Interviewer: How does a small helical protein hold on to a helical surface where greasy side chains sit beside charged ones? That is the problem posed by this site on an SRPBCC family protein from a Chloroflexota bacterium, and the binder is an 82-residue minibinder.

The target sequence is: MAKIVARQIVPGSQELVWHVLSDFERTSEWVPSAVSIEHTGGPPKSMGREHTVRYDNGLEAHQRIVAWDDSRRLAWRTEQEMLGGRDVSKFNNVRTTVDLRPSGSNTEVTVTRTWSGGGPLGLIRSFGQKAAVKQEFEELLANLNSIMNDSTGSSS

The starting binder is: SRRRERRIAARVRERALAFGERVGDPELARILERTLASEYFREFVEDMVATGLSDAELERLMVAAVAALKVAQLPRLRARRQ

Predicted structure:
Amino acid sequence: MAKIVARQIVPGSQELVWHVLSDFERTSEWVPSAVSIEHTGGPPKSMGREHTVRYDNGLEAHQRIVAWDDSRRLAWRTEQEMLGGRDVSKFNNVRTTVDLRPSGSNTEVTVTRTWSGGGPLGLIRSFGQKAAVKQEFEELLANLNSIMNDSTGSSS
Amino acid sequence: SRRRERRIAARVRERALAFGERVGDPELARILERTLASEYFREFVEDMVATGLSDAELERLMVAAVAALKVAQLPRLRARRQ
């Protein structure tokens, strides 16, 4: 089981951060390289929601929400990755979790991804993927920080 | 064992840095140093040693994997360019 974690304090309450995370039309603002998201099944704003995120390189990630704890935790599984109509999934049991914890009047955001895949080729593939996911998470957290700075520091 | 892991890690580091020196690209050298010092490389060594492959196979595969990162920083190139 591979695991990558990144953490950052962002301005604003857990509720305000949750509003951004749970407004799926805003996904392209904080998920790096995401250009669109499409609801494909299940309830629109709860556990069991299914959607497809499309990235700027044409990759499509089919995802299902598996945790929906208002203002505390959003988690999803990436069930399949498609490119040009082909299944290009490289790893099994891919789960991403965003946890929110108070930090004074602000929020500590923790992003975690876990996945599995075996054998020497799987280990080599995971080695490269860990570095990529860490950078992805740092960018995601920086994007969230920027969004929250705009929301909490604007005209009020 | 931990002794075997340390020995393999040292040999992979030596061969990967020698590769970087032969290429002579300062950016590649930075990427290699950063990668070889990372927690991800240490975990990679532990996982690979546990596979039961011979030392020679481990060294060959792991040097190839580290050397394949020569196209700048792997995360910066692959993941999140606009």

Designer: The structures and outcomes here all come from computation, with no assay behind them. In the starting model, binder helices 3 and 4 supply most of the contact with the target's nonpolar Pro120, Leu123, Ile124 and Phe127. The target's charged Lys130, Lys134 and Glu139 lie farther along. Each variant is compared with the parent sequence, meaning the best design so far.

Interviewer: Binder Phe44, in helix 3, rests against target Ile124 and Phe127. Would Phe44Trp likely compromise the hold on the target?

Designer: Yes, the predicted hold weakens. The variant has no reliable placement on the target, so its contacts are unknown. Tryptophan is still aromatic, but its larger ring system may not fit this space.

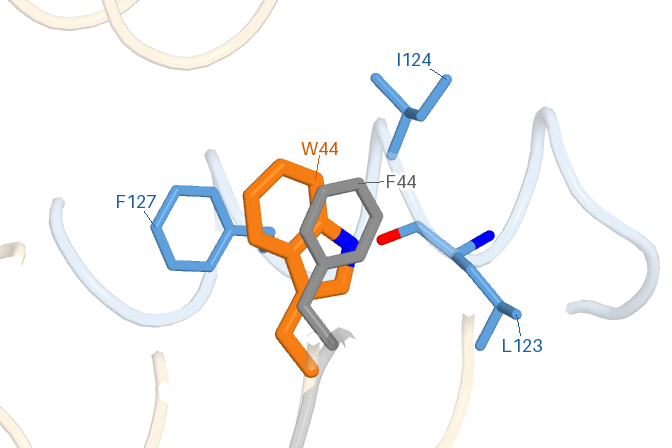
Phe44Trp near target Leu123, Ile124 and Phe127, with the old side chain gray, the new one orange and target residues blue. Each close-up shows one of several predicted models, with close polar atoms joined by dashes; the text follows the consensus of the predictions, so the two can differ.

Interviewer: Binder Phe41, in the same helix, contacts target Phe127. Is Phe41Val predicted to be a poorer binder than the parent sequence?

Designer: Yes, far poorer in the prediction, and its position on the target becomes uncertain. Valine is nonpolar too, but probably too short to replace one ring lying against another.

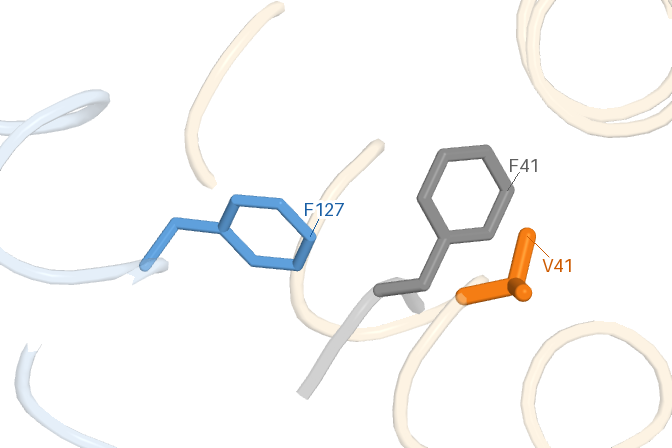
Phe41Val near target Phe127, with the variant overlaid on the earlier pose.

Interviewer: Binder Leu61, in helix 4, only grazes target Ile124. Suppose I claim that Leu61Glu is a better predicted binder. Do you agree?

Designer: I disagree; it is predicted to bind worse, with no dependable pose. Even a glancing contact may need to be nonpolar, since a carboxylate beside isoleucine would give up water without gaining a partner.

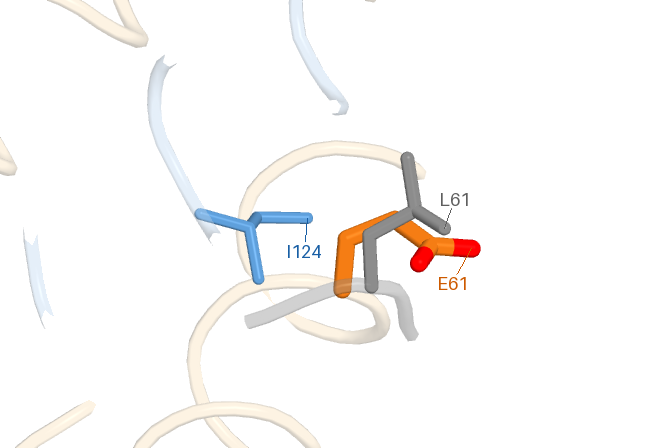
Leu61Glu beside target Ile124.

Interviewer: Return to binder Phe44, against target Ile124 and Phe127. Is Phe44Ile likely to gain or lose affinity?

Designer: It is expected to lose a great deal, and no trustworthy arrangement emerges. Given the tryptophan result, I infer that being hydrophobic is not enough here and that shape matters.

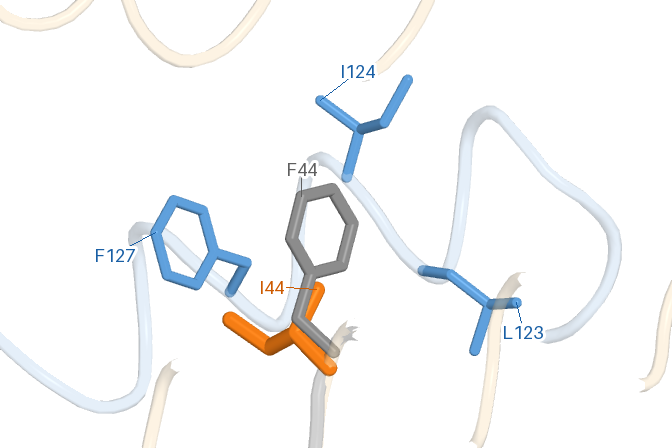
Phe44Ile overlaid on the earlier pose, near target Leu123, Ile124 and Phe127.

Interviewer: Besides that Phe44 contact, binder Arg80 in helix 4 touches target Glu139, and its neighbour Arg81 brushes target Ser33. Does Phe44His+Arg80Asn+Arg81Gln give better predicted affinity?

Designer: No, predicted affinity is much poorer and the pose is unresolved. The variant puts a polar ring at the greasy patch and removes positive charge near a glutamate. Either could hurt, but the swaps' effects cannot be separated.

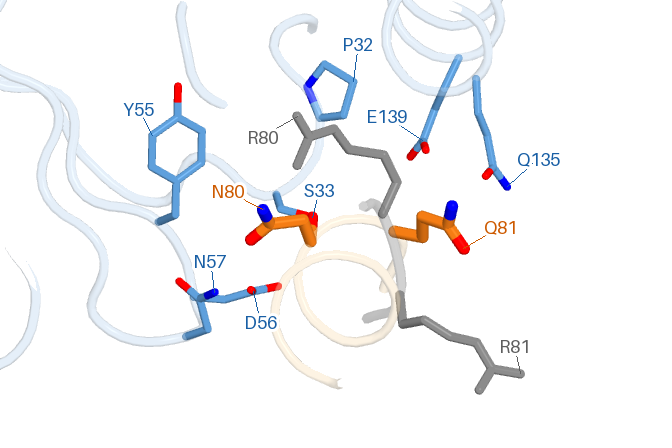
The Arg80Asn and Arg81Gln swaps, with target residues including Ser33, Gln135 and Glu139.

Interviewer: Binder Ala65, in helix 4, sits against target Ile124. How does Ala65Phe affect the computed favourability of binding?

Designer: It goes down in the prediction, and the binder finds no convincing placement. Alanine probably lets the helix approach closely, whereas a phenyl ring would crowd it.

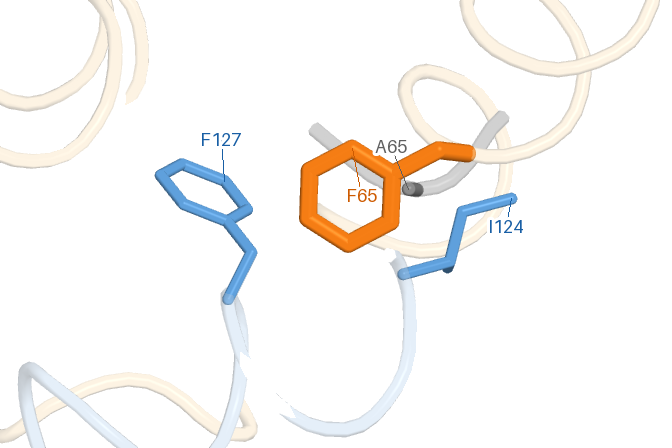
Ala65Phe near target Ile124 and Phe127.

Interviewer: Binder Leu69, a turn farther along, leans on target Phe127. Would Leu69Asn likely compromise the hold?

Designer: Unlikely; the hold is predicted to tighten. The binder shifts, and Asn69 only skims target Gly128. A smaller polar residue may allow better seating, though that faint contact hardly explains the gain. This variant becomes the parent sequence.

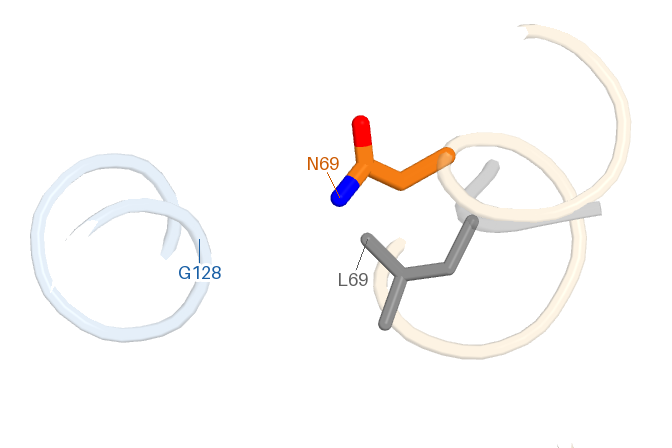
Leu69Asn near target Gly128, with the old binder overlaid on the new pose.

Interviewer: Binder Pro75, in helix 4, makes no lasting contact with the target. Is Pro75Arg a poorer binder in the model?

Designer: No, it is predicted to be about equivalent. Arg75 finds no steady partner either, although the pose moves and binder Tyr40 and Phe41 lose contact with target Phe127. Replacing proline may alter the helix, but the parent sequence stays as it is.

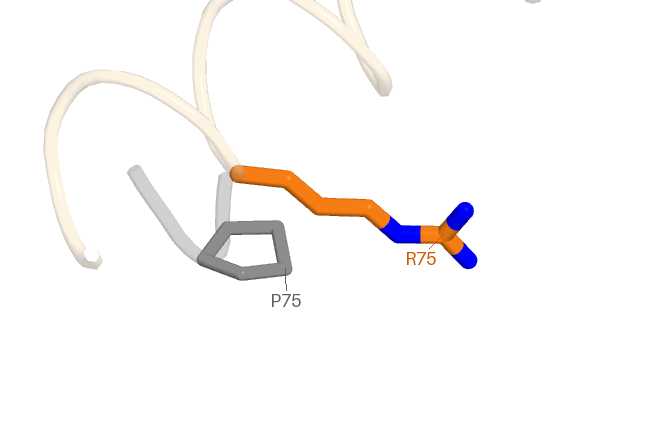
Pro75Arg, with no target residue close enough to be drawn.

Interviewer: Binder Tyr40, in helix 3, touches target Ile4, Phe127, Lys130, Ala131 and Lys134. Binder Lys70 and Pro75, in helix 4, have no steady target partners. Would you agree that Tyr40Asp+Lys70Gly+Pro75Arg is a better predicted binder?

Designer: I agree; it is predicted to bind better. Asp40 lies against target Lys130 and forms a salt bridge with Lys134, while Gly70 and Arg75 make no steady contact. As the pose shifts, binder Met48 reaches target Ile124, and binder Asn69 settles against target Phe127 and hydrogen-bonds to its backbone.

An acid beside lysines makes chemical sense, but no single swap can take the credit. Pro75Arg alone changed little, and the other two appear only together. All three enter the parent sequence.

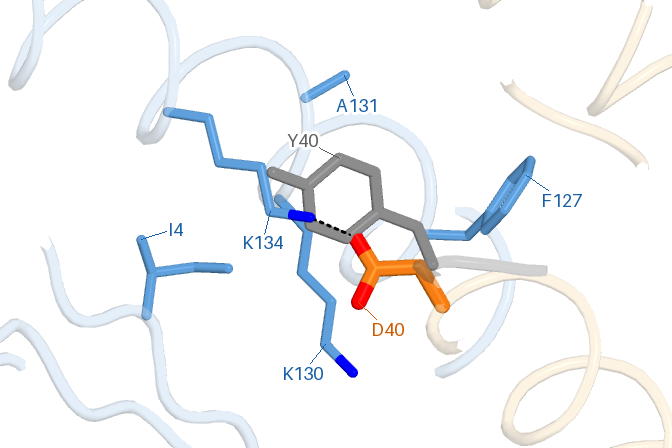
Tyr40Asp among target Ile4, Phe127, Lys130, Ala131 and Lys134.

Interviewer: Binder Arg15, in helix 1, has no stable contact with the target. Is Arg15Leu likely to gain or lose affinity?

Designer: Likely neither; predicted affinity holds. Leu15 also stays clear of the target, which probably explains the indifference. The swap is not kept.

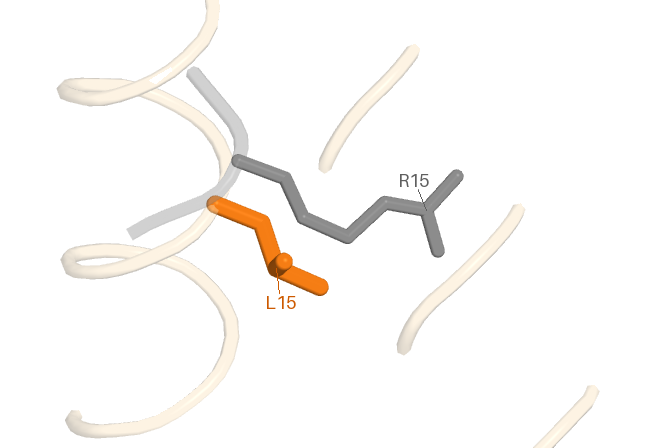
Arg15Leu, with no target residue within drawing range.

Interviewer: Binder Phe44 now contacts target Leu123 as well as Ile124 and Phe127. Does Phe44Val give better predicted affinity?

Designer: No, far poorer predicted affinity, with no credible pose. Like isoleucine, valine branches near the backbone and lacks a flat ring, so it probably cannot cover this patch as phenylalanine does.

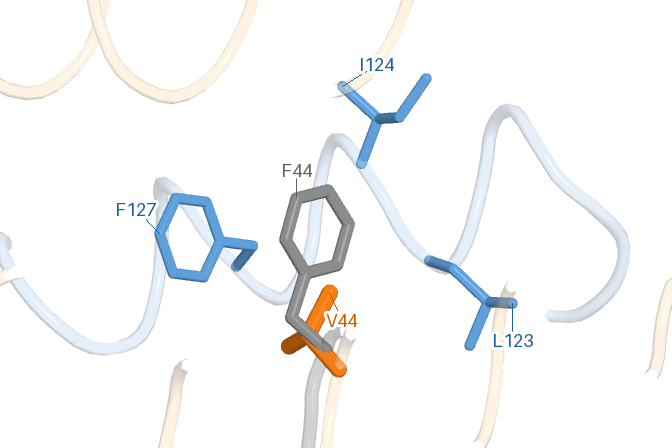
Phe44Val overlaid on the earlier pose, near target Leu123, Ile124 and Phe127.

Interviewer: Binder Arg76, in helix 4, lies along target Ala132 and Gln135 and hydrogen-bonds to that glutamine. What does Arg76Tyr do to the computed favourability of binding?

Designer: It falls sharply in the prediction. Tyr76 still touches Gln135 and makes a hydrogen bond to target Glu139, but the Ala132 contact and the bond to Gln135 are gone. Arginine's flexible, positive side chain seems to suit this spot better than a rigid ring, even one with a hydrogen bond of its own.

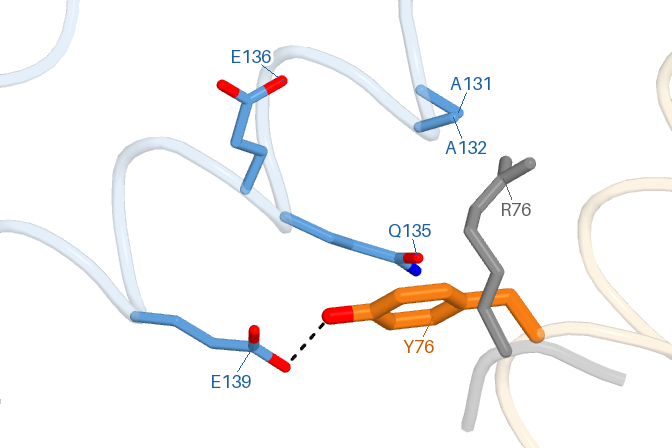
Arg76Tyr near target Ala131, Ala132, Gln135, Glu136 and Glu139.

Interviewer: Binder Phe44 covers target Leu123, Ile124 and Phe127; binder Met48, also in helix 3, covers Pro120, Leu123 and Ile124; and binder Leu61 now packs against Ile124. Would Phe44Pro+Met48Ala+Leu61Phe likely compromise the hold?

Designer: Yes, the predicted hold is severely weakened, and the binder cannot be placed with confidence. Proline can disrupt a helix, alanine removes nonpolar surface, and phenylalanine adds bulk. Any of them might contribute.

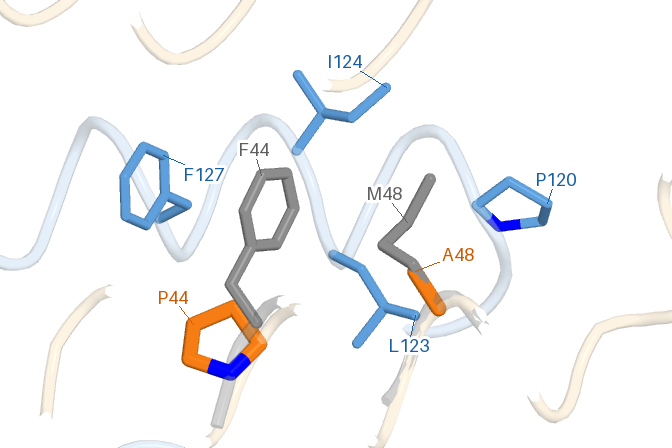
Phe44Pro and Met48Ala overlaid on the earlier pose, near target Pro120, Leu123, Ile124 and Phe127.

Interviewer: Take binder Leu61 alone, against target Ile124. Is Leu61Gly a poorer binder in the model?

Designer: Yes, it is predicted to be poorer. Gly61 scarcely reaches Ile124, and glycine may also loosen the helix. Together with the glutamate result, this suggests the position needs a nonpolar side chain of some size.

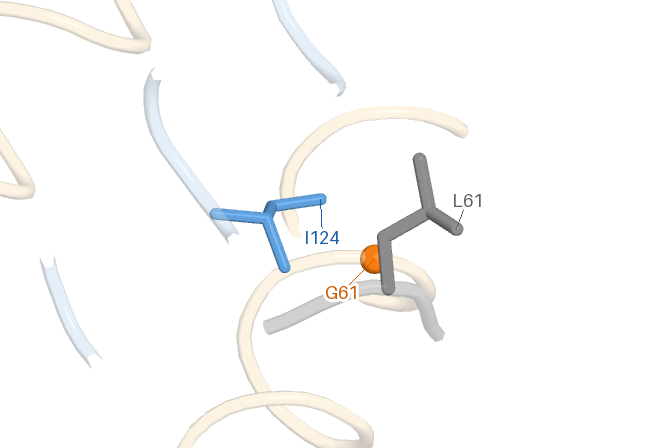
Leu61Gly beside target Ile124.

Interviewer: Binder Val66, in helix 4, presses on target Phe127. My claim is that Val66Ser is a better predicted binder. Agree or disagree?

Designer: Agree; the prediction has it binding better. Ser66 makes only faint contact with Phe127, so new contacts do not account for the gain. Perhaps the smaller side chain leaves the ring more room. The parent sequence takes on Ser66.

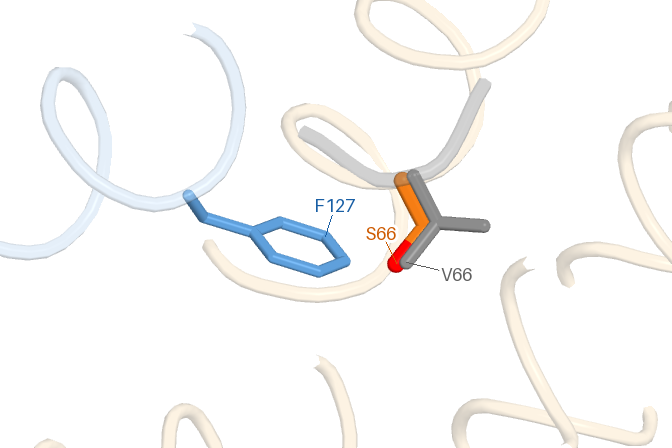
Val66Ser beside target Phe127.

Interviewer: Binder Gln73, in helix 4, rests on target Ala131. Would you expect Gln73Tyr to gain or lose affinity?

Designer: It is predicted to lose heavily. Tyr73 contacts target Gln135 instead, and binder Asn69 loses both its packing against target Phe127 and its hydrogen bond to that backbone. The ring may disturb how this stretch of helix sits.

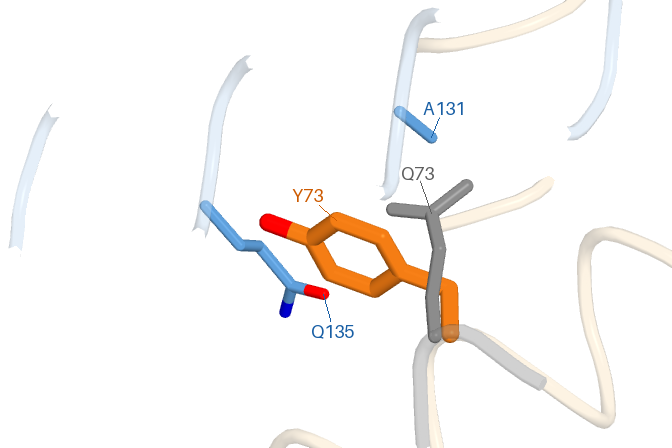
Gln73Tyr near target Ala131 and Gln135.

Interviewer: Binder Asp47, in helix 3, touches target Leu123. Does Asp47Glu improve predicted affinity?

Designer: No, predicted affinity is about equal. Glu47 keeps the same charge and the Leu123 contact, so the extra methylene apparently matters little. The parent sequence retains Asp47.

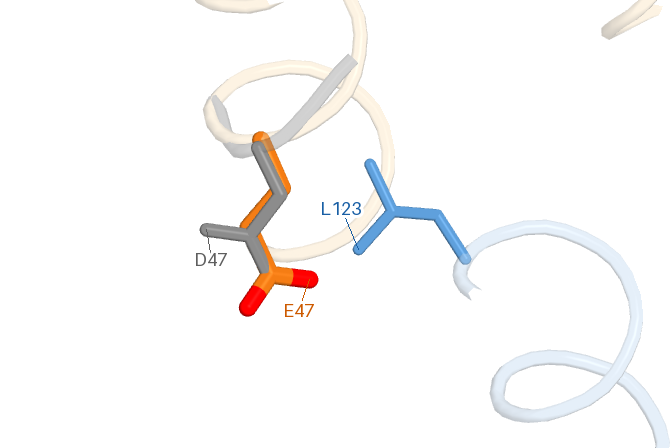
Asp47Glu beside target Leu123.

Interviewer: Consider binder Gln73 again, on target Ala131. How does Gln73Glu affect the computed favourability of binding?

Designer: It drops in the prediction. Glu73 hardly touches Ala131, and binder Asn69 moves onto target Gly128, giving up its packing and hydrogen bond with Phe127. Glutamate has nearly glutamine's shape, so charge is the likely trouble. Since tyrosine costs the same Asn69 contacts, I infer that neutral, slender Gln73 helps keep them in place.

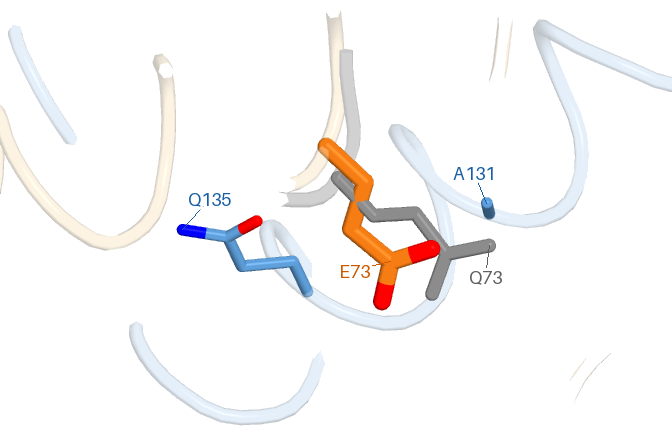
Gln73Glu near target Ala131 and Gln135.

Interviewer: Which design comes out best overall?

Designer: The one carrying Tyr40Asp+Val66Ser+Leu69Asn+Lys70Gly+Pro75Arg. It is predicted to bind far better than the starting design, with a confidently modelled interface.

Its sequence is: SRRRERRIAARVRERALAFGERVGDPELARILERTLASEDFREFVEDMVATGLSDAELERLMVAASAANGVAQLRRLRARRQ

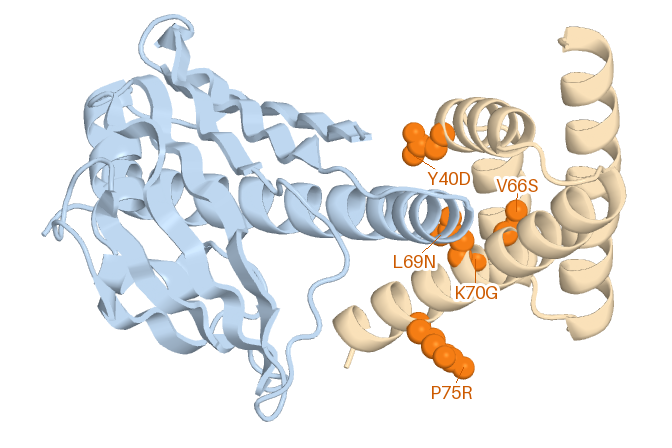
The final complex, with the target pale blue, the binder pale orange and side chains that differ from the start as orange spheres.

Interviewer: What does this target want from a binder?

Designer: The predictions favor a closely fitted nonpolar centre. Binder Phe41 and Phe44 meet target Phe127, with Phe44 also covering Leu123 and Ile124. Binder Leu61 and the small Ala65 sit against Ile124. Binder Met48, Thr51 and Leu53 cover target Pro120, though none is varied alone.

Beside target Phe127, they favor small polar residues on the binder: Ser66, and Asn69 bonding to the backbone. Farther along helix 4, they favor neutral Gln73 on target Ala131 and Arg76 on target Ala132 and Gln135. The best model also pairs opposite charges: binder Asp40 with target Lys134, binder Glu43 with target Lys130, and binder Arg80 with target Glu139, although their individual worth is not established.

The predictions argue against replacing either central phenylalanine, putting an acid or glycine at binder position 61, an acid at 73, or an aromatic ring at 65, 73 or 76.